# Reading the interface between a nanobody and a Fusarium HeLo domain protein

The target is a prion-inhibition and propagation HeLo domain-containing protein from Fusarium, possibly just one domain of it.

Target sequence: MTPTSELPNDLSPEEIVLHLPVQFTTFNEAFIVVTKLAVSILRHSKITAQYGNDSGHRDFLTRQKQHLQRLMDQWGKAYEPMFIEACQNTIGREYLGVLQVRICAWKCEILIATSMSDTEAIFDDFTAQFQRITHFARYVLQKDQELRDSDGPRLQYGMGLIMALFFTATRCRNYFVRRESIAILREWPCTNGIWHSLQAAKVAEWMVSIEEECCSGLEFVPVECRVKLPSLRVALKKDVIAVECMKPSADGTLELRKANLTWP

Starting nanobody (VHH) sequence: QVQLQESGGGLVQAGGSLRLSCAASGYTSSIYITAWYRQAPGKEREFVAAIMSTGRTQYADSVKGRFTISRDNAKNTVYLQMNSLKPEDTAVYYCAAVAVTPVATTRYWGQGTQVTVSS

Backbone model:
């Protein structure tokens, strides 16, 4: 791949112009800002996967990571009063959207914080945050189901809940947390964009089975058994999910693992 | 603050049964997950079973079918019914609770209870 002249312009620190108040006054204001941050963080993650081992780009990517982390931290602080209010007043459907945005923001915070790490062990530091994702995701989905039984406006699902749960299931190597994330994906079947939650569950289950082939009863997958995150490839086709990844074998060499999955 | 007190451990013959109890006190309404872990001498602590505030349960593969986790909400107590015990089940069993609030996630541990399974 070519040098920095081909990096997207919207990933430069000077081009990420976000007005971050001390406290957001409206949900829409907060949502627009976090959406821009999420796009920028996803692009950073993609470029890091491609160029992260290139010493010529590492200083730039490190500064970009630090800038995005500061912005996510500021966003979280500005959002916190609205989030706390929504947790206390979950009677109305509008508060579920506030909670959903926070769940997706936690995924973004973890993604940028773990960016450029040389080890898959780093995700263990975020187990508490993954637990918050699963806790609030289950809460939101249960409450939305309860509100469907009454006359009222329906909350639009798909604000990245499927992706947040899939991220948790594949990156959190805690035995319990990843299985809880998968259970949520299966208990509330739904579609968001091209992903169906049952497709996400099936892929996550496959990756869990690969990582846990040689371990039983351990709270965390041993680091030497963990799939390298950039090697996971998923192709969604009509009736088939084509998956592949690179897994360390017993002698430390990487083994290509492939499957065609059917779902539900 | 949440406090956890385990009880019910002891010595039992292989094939036998024990029931462990984990009584929770303090701010128990924030408890999201209650789980049992075990640690044999010289080994790492390992997950055994968990129960969610919703009632959903999960088990480690090594105990599935033999152990049952349950909860009595009136007593704020979680139980681990251990059947068909094997010498390999010998360990200190710890109760843990994860409490989740809007601002924090905190894990609390009990002091542990010894289970010894003789052949």
């Amino acid at each position: 791949m070519t040098p920095t002249s081909e990096l997207p312009n919207d990933l430069s620190p000077e081009e990420i112009v976000l007005h971050l108040p001390v406290q957001f006054t409206t949900f829409n204001e907060a949502f627009i800002v976090v959406t821009k941050l999420a796009v920028s963080i996803l692009r950073h993650s993609k470029i890091t996967a491609q160029y992260g081992n290139d010493s010529g780009h590492r200083d730039f990517l490190t500064r970009q990571k630090q800038h995005l982390q500061r912005l996510m931290d500021q966003w979280g602080k500005a959002y916190e009063p609205m989030f706390i209010e929504a947790c206390q007043n979950t009677i109305g459907r509008e508060y579920l959207g506030v909670l959903q945005v926070r769940i997706c923001a936690w995924k973004c915070e973890i993604l940028i914080a773990t960016s450029m790490s040389d080890t898959e062990a780093i995700f263990d530091d975020f187990t508490a945050q993954f637990q918050r994702i699963t806790h609030f995701a289950r809460y939101v989905l249960q409450k939305d189901q309860e509100l469907r039984d009454s006359d009222g406006p329906r909350l639009q699902y798909g604000m990245g809940l499927i992706m947040a749960l899939f991220f948790t299931a594949t990156r959190c190597r805690n035995y319990f947390v990843r299985r809880e994330s998968i259970a949520i994906l299966r208990e509330w079947p739904c579609t968001n964009g091209i992903w169906h939650s049952l497709q996400a569950a099936k892929v996550a289950e496959w990756m869990v089975s690969i990582e846990e082939e040689c371990c039983s009863g351990l709270e965390f997958v041993p680091v030497e058994c963990r799939v390298k995150l950039p090697s996971l490839r998923v192709a969604l086709k009509k009736d088939v999910i084509a998956v592949e990844c690179m897994k360390p074998s017993a002698d430390g060499t990487l083994e290509l693992r492939k499957a065609n999955l059917t779902w539900p | 603050q949440v406090q956890l007190q385990e009880s019910g451990g002891g010595l039992v013959q292989a094939g036998g049964s024990l029931r462990l109890s984990c009584a929770a006190s303090g701010y128990t309404s924030s408890i999201y997950i209650t789980a049992w872990y075990r640690q044999a001498p010289g080994k790492e602590r390992e997950f055994v079973a968990a129960i969610m505030s919703t009632g959903r349960t999960q088990y480690a593969d090594s105990v599935k079918g033999r152990f049952t986790i349950s909860r009595d909400n009136a007593k704020n107590t979680v139980y681990l019914q251990m059947n068909s015990l094997k010498p390999e089940d010998t360990a200190v069993y710890y109760c843990a609770a994860v409490a989740v609030t809007p601002v924090a996630t905190t894990r609390y541990w009990g002091q542990g209870t010894q289970v010894t399974v003789s052949s």

Residues are numbered sequentially along each chain, not by an antibody scheme. None of these nanobodies has been made or assayed, so the structures and binding effects are all computed.

The site is mostly helical. The binder's CDR3 loop lies along target Ala128, Gln131, Arg132 and His135 and reaches Cys87, while CDR1 touches target Thr134, His135 and Phe176. CDR2 faces target Phe176 and a charged stretch including Arg179, Glu180 and Glu187. The binder's framework meets target Tyr175, Phe176 and the loop from Gly217 to Glu219.

Each mutant is compared with the baseline, the best design so far, which is initially the starting nanobody.

## CDR3 around target Arg132

Changing binder alanine 104 to valine is predicted to weaken binding. Ala104 only grazes target Arg132, and the mutant cannot be placed on the target with confidence, so there are no new contacts to read. So faint a contact explains little. Valine branches right beside the backbone and may restrict the shape of the loop. Alanine stays.

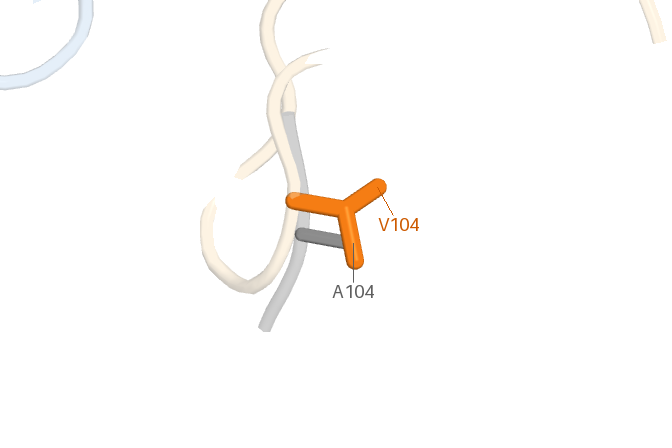
Alanine 104 to valine, with the old side chain gray and the new one orange; target residues, blue in these close-ups, are too distant to be drawn here. Here and below, any dashes link polar atoms that lie close in one sampled model; the discussion ignores those that don't recur across predictions.

Changing threonine 105 to phenylalanine, also in CDR3, gives a poorer predicted binder. Thr105 rests against target Ala128 and Arg132, whereas the mutant has no reliable modelled position. A large aromatic ring may not fit where threonine lies against the helix, and the change is dropped.

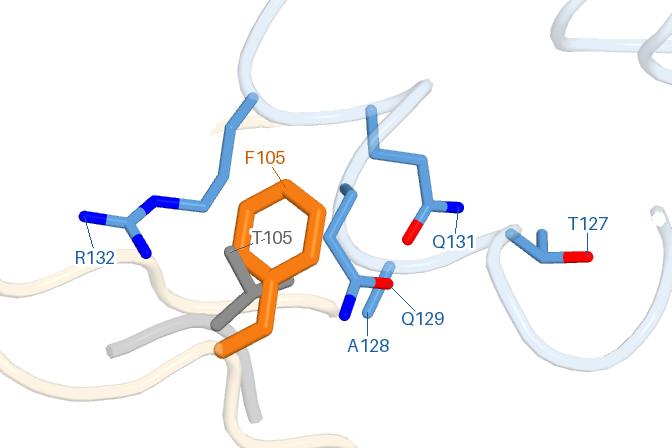
Threonine 105 to phenylalanine, overlaid on the baseline pose near target Ala128, Gln131 and Arg132.

With proline 102 changed to leucine and alanine 104 to serine, the modelled interaction gets weaker. Binder Pro102 sits against target Cys87 and makes a backbone hydrogen bond to Arg132, which Ala104 merely brushes. The mutant's placement is uncertain. Losing proline's rigid ring could loosen CDR3, but the two changes cannot be judged separately, and neither is kept.

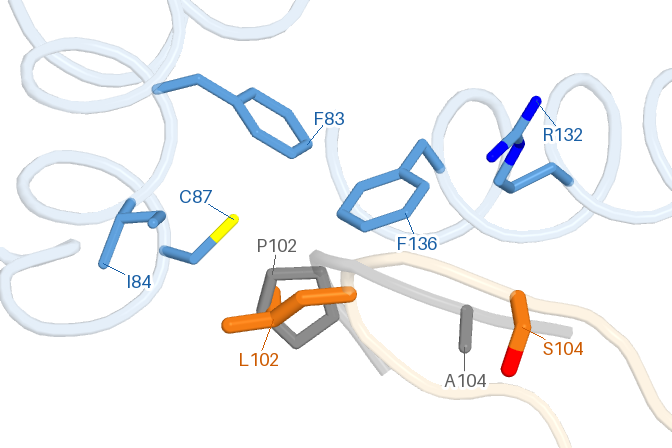
Proline 102 to leucine and alanine 104 to serine, with target Phe83, Ile84, Cys87, Arg132 and Phe136.

## CDR2 and the surface from Tyr175 to Glu187

Changing methionine 52 to glutamate together with arginine 56 to glycine is predicted to be deleterious. In the baseline, binder Met52 lies against target Phe176 and Glu180. Binder Arg56 touches target Ala183 and forms salt bridges with Glu180 and Glu187, although it also sits near the positive Arg138. No dependable complex emerges for the mutant. Adding a negative charge and removing a positive one probably suits this acidic patch badly, though either change could dominate. The baseline stands.

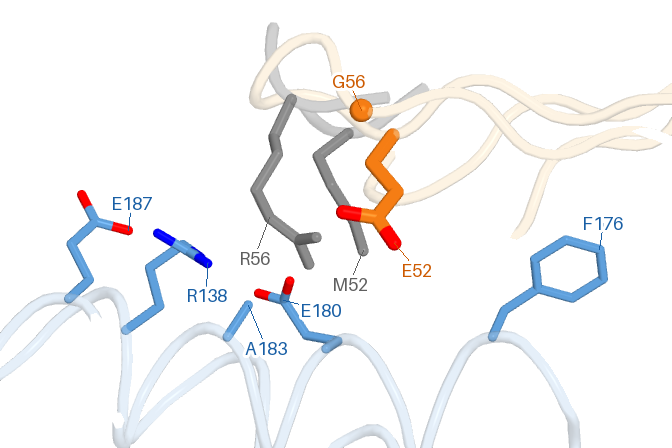
Methionine 52 to glutamate and arginine 56 to glycine, with target Arg138, Phe176, Glu180 and Glu187.

A mutant combining threonine 54 to asparagine, arginine 56 to tyrosine and, in CDR3, valine 103 to proline is a poorer predicted binder, with no trustworthy pose. Binder Thr54 only skims target Arg138 and Gln142, and Val103 is similarly loose against target Glu80, Ile84 and Arg132. Neutral tyrosine cannot replace the salt bridges of Arg56, which is a plausible cost, but proline might also distort CDR3. All three changes are discarded.

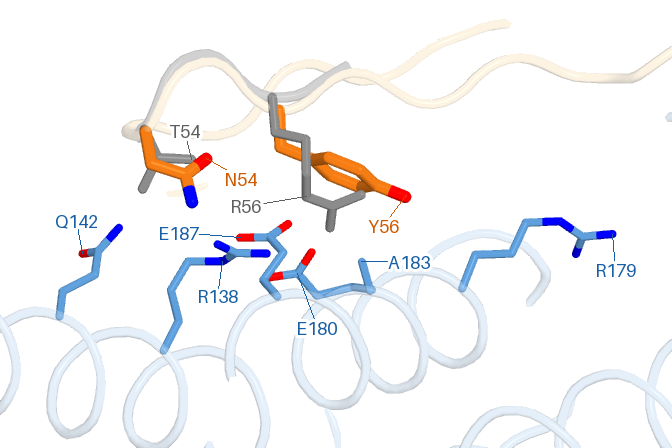
Arginine 56 to tyrosine and threonine 54 to asparagine, overlaid on the baseline pose near target Arg138, Gln142, Glu180 and Glu187.

Changing tyrosine 59 to asparagine, at the end of CDR2, is predicted to strengthen binding. The backbone of binder Tyr59 hydrogen-bonds to target Tyr175, while Asn59 keeps no consistent contact with the target. Over in CDR3, Pro102 gains contact with target Phe83. The local contacts do not explain the improvement, which may reflect a small shift in how the nanobody sits. This mutant becomes the baseline.

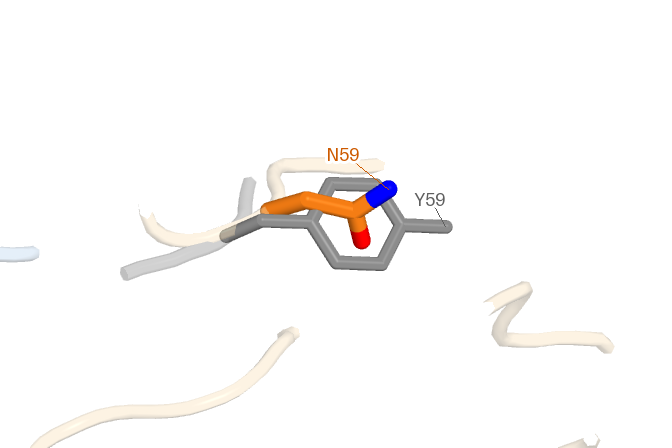
Tyrosine 59 to asparagine, with no target residue near enough to be drawn.

## CDR3 near His135 and Glu219, CDR2 near Glu180

Changing threonine 101 to valine in CDR3 is predicted to weaken binding greatly. Thr101 makes only glancing contact with target Arg132 and Phe136, yet the mutant cannot be docked convincingly. The two side chains are almost the same shape, with a methyl group replacing a hydroxyl. That hydroxyl may help organize the loop, although the target contacts offer no explanation. Threonine is retained.

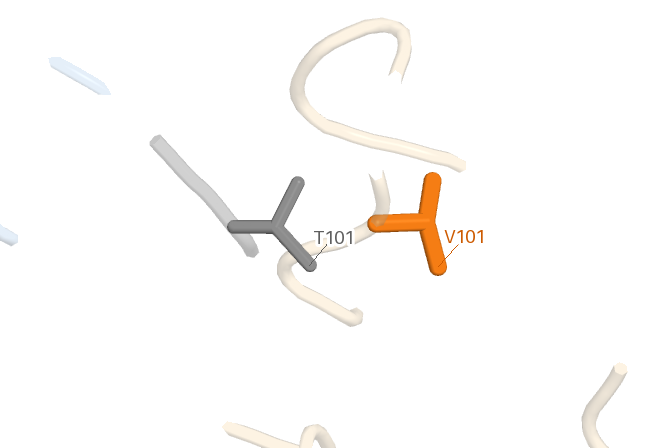
Threonine 101 to valine, overlaid on the baseline pose, with no target residue close enough to show.

When arginine 56 changes to serine and valine 100 to leucine, the modelled interaction gets much weaker. Binder Arg56 pairs with target Glu180 and Glu187, and Val100 in CDR3 nestles against target His135. The mutant has no well-defined pose. Serine gives up the charge and leucine reshapes a close contact, so this pair alone cannot show which is responsible. Neither is carried forward.

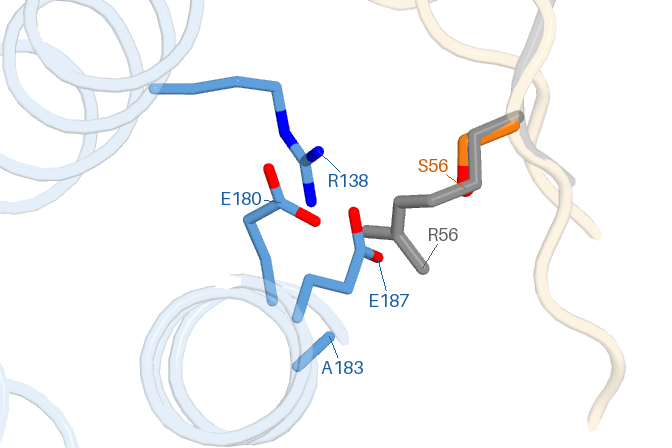
Arginine 56 to serine, overlaid on the baseline pose beside target Arg138, Glu180, Ala183 and Glu187.

Valine 100 to leucine on its own is predicted to be strongly deleterious. The baseline's fit against target His135 again gives way to an uncertain placement, suggesting that the space suits valine but not the longer leucine. This change is enough to cause a large predicted loss, so the preceding mutant says little about serine 56. Valine stays.

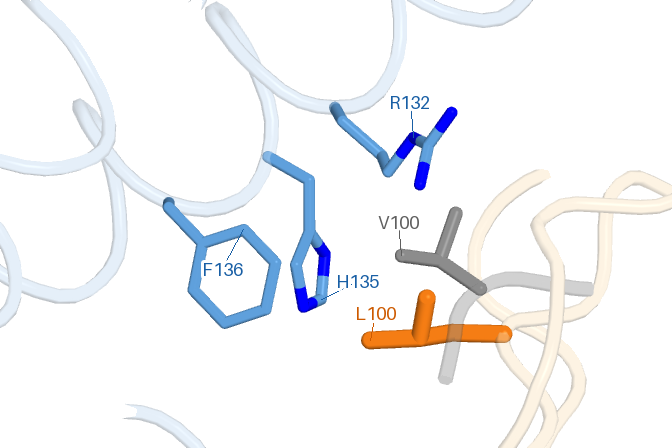
Valine 100 to leucine, overlaid on the baseline pose beside target Arg132, His135 and Phe136.

Changing arginine 107 to aspartate yields a far poorer predicted binder. Arg107, near the end of CDR3, forms a salt bridge with target Glu219, and the mutant finds no credible position. Reversing the charge probably turns attraction into repulsion, and the change is rejected.

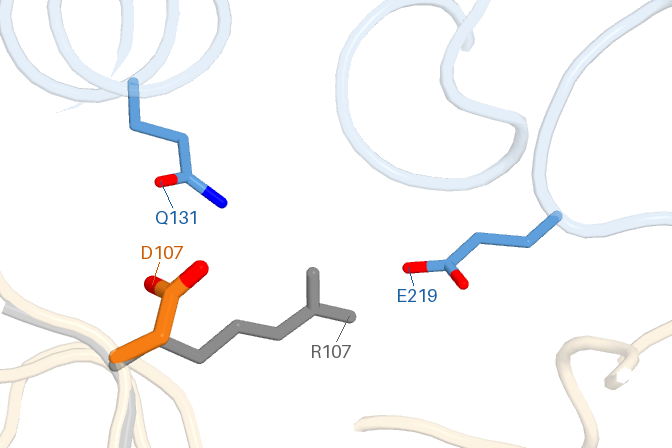
Arginine 107 to aspartate, overlaid on the baseline pose with target Gln131 and Glu219.

Changing methionine 52 to valine and threonine 105 to serine is predicted to weaken binding sharply. Binder Met52 covers parts of target Phe176 and Glu180, and Thr105 leans on target Ala128 and Arg132. The mutant's contacts cannot be assigned reliably. Both replacements are smaller and may leave gaps, though their shares of the loss are unknown. The baseline is unchanged.

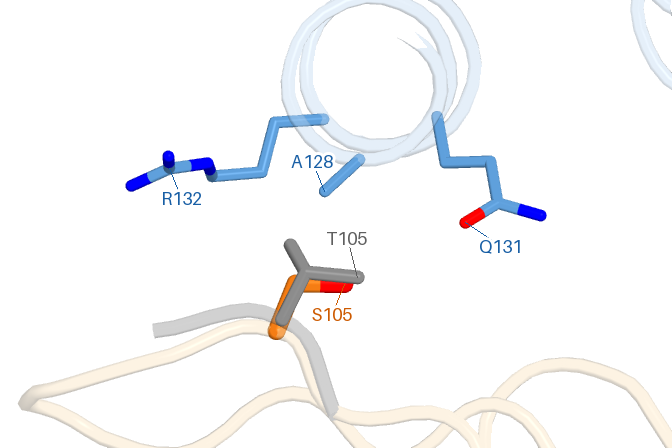
Threonine 105 to serine, overlaid on the baseline pose with target Ala128, Gln131 and Arg132.

## The loops along the helix from Gln131 to Arg138

Changing threonine 54 to serine in CDR2 and valine 98 to threonine in CDR3 is predicted to be strongly beneficial. Where Thr54 hardly reaches target Arg138 and Gln142, Ser54 settles against Arg138. Position 98 moves the other way, from firm contact with target Gln131 to a light touch. Elsewhere, binder Tyr32 gains packing against target Thr134, and framework Phe47 against target Gly217 and Leu218. Removing a methyl group at position 54 may let the binder sit closer, but neither change is tried alone. Both enter the baseline.

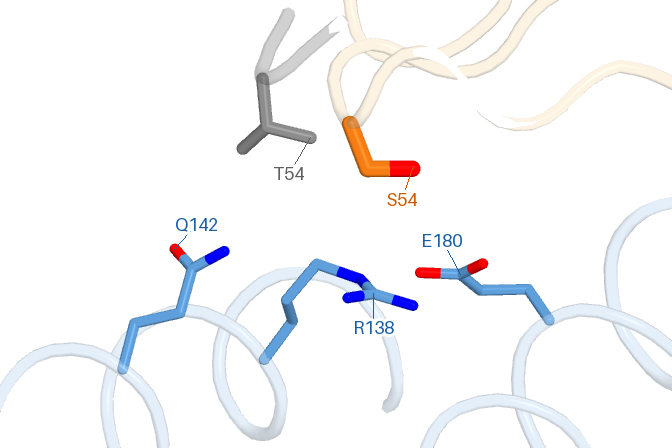
Threonine 54 to serine, with target Arg138, Gln142 and Glu180.

A mutant with isoleucine 33 changed to tyrosine, threonine 98 back to valine and valine 103 to tyrosine is a better predicted binder. In CDR1, Ile33 scarcely meets target Gln131 and Phe176 in this baseline, whereas Tyr33 hydrogen-bonds to the first and rests on the second. Tyrosine's hydroxyl and ring suit such a mixed polar and aromatic surface. In CDR3, Tyr103 lies against target Ile84, which Val103 only brushes, and position 98 remains marginal at Gln131.

The backbones of binder Thr101, Pro102 and Ala104 also gain hydrogen bonds to target Arg132. Meanwhile Thr105 loses a hydrogen bond to that arginine, and Pro102 loses contact with target Phe83. Credit belongs to the combination, which becomes the baseline.

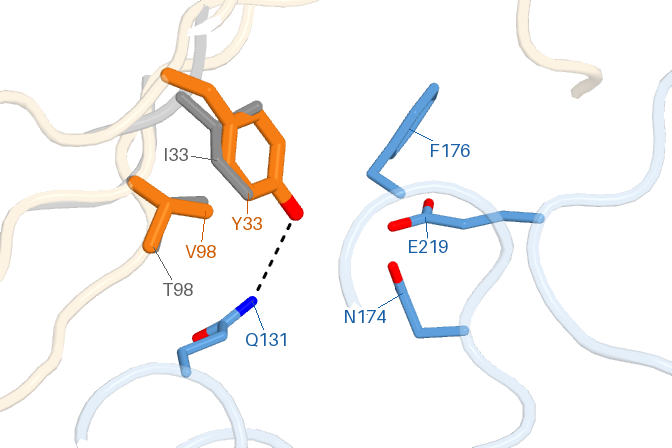
Isoleucine 33 to tyrosine and threonine 98 to valine, with target Gln131, Asn174, Phe176 and Glu219.

Changing alanine 104 to arginine is predicted to be roughly neutral. Either residue hydrogen-bonds to target Arg132 through its backbone, and the longer side chain adds no contact. Size alone therefore seems an unlikely reason for the earlier result with valine, although the baselines differ. Alanine is kept.

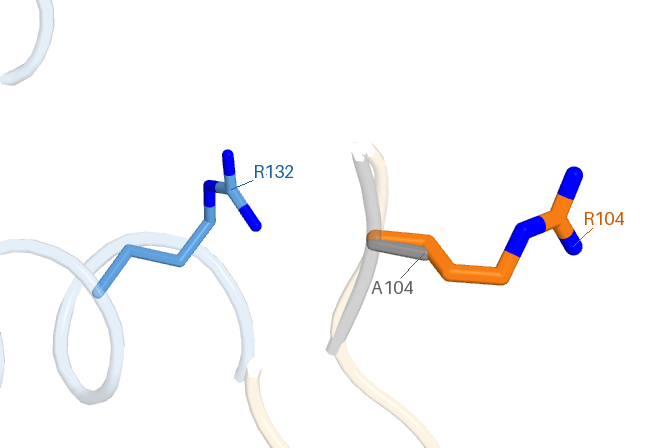
Alanine 104 to arginine, beside target Arg132.

## The whole interface

The best design differs from the start by isoleucine 33 to tyrosine, threonine 54 to serine, tyrosine 59 to asparagine and valine 103 to tyrosine. It is a far better predicted binder, with a confidently modelled interface.

Final sequence: QVQLQESGGGLVQAGGSLRLSCAASGYTSSIYYTAWYRQAPGKEREFVAAIMSSGRTQNADSVKGRFTISRDNAKNTVYLQMNSLKPEDTAVYYCAAVAVTPYATTRYWGQGTQVTVSS

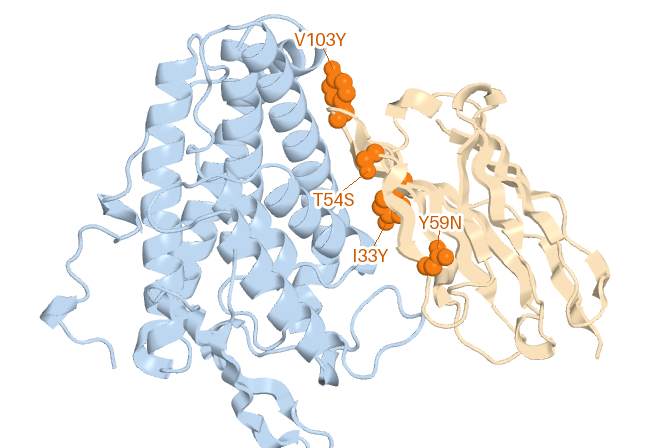
The final complex, with the target pale blue, the binder pale orange and side chains that differ from the start as orange spheres.

The predictions favor a CDR3 that presents its backbone to target Arg132, retaining Thr101 and Pro102, with compact Val100 against target His135 and Thr105 against target Ala128. They also favor positive binder residues opposite target glutamates: Arg107 at Glu219 and, on evidence from combined changes only, Arg56 at Glu180.

Aromatic side chains carry much of the remaining modelled interface. Binder Tyr32 meets target Thr134 and His135, Tyr33 spans target Gln131 and Phe176, Tyr103 reaches target Ile84, and Phe47 covers target Tyr175, Phe176, Gly217 and Leu218. In CDR2, the favored design has a long, uncharged Met52, a small Ser54 and asparagine in place of tyrosine at 59.

The predictions argue against leucine at binder position 100, valine at 101 or 104, phenylalanine at 105 and aspartate at 107. In this CDR3, even a conservative change can carry a large predicted cost.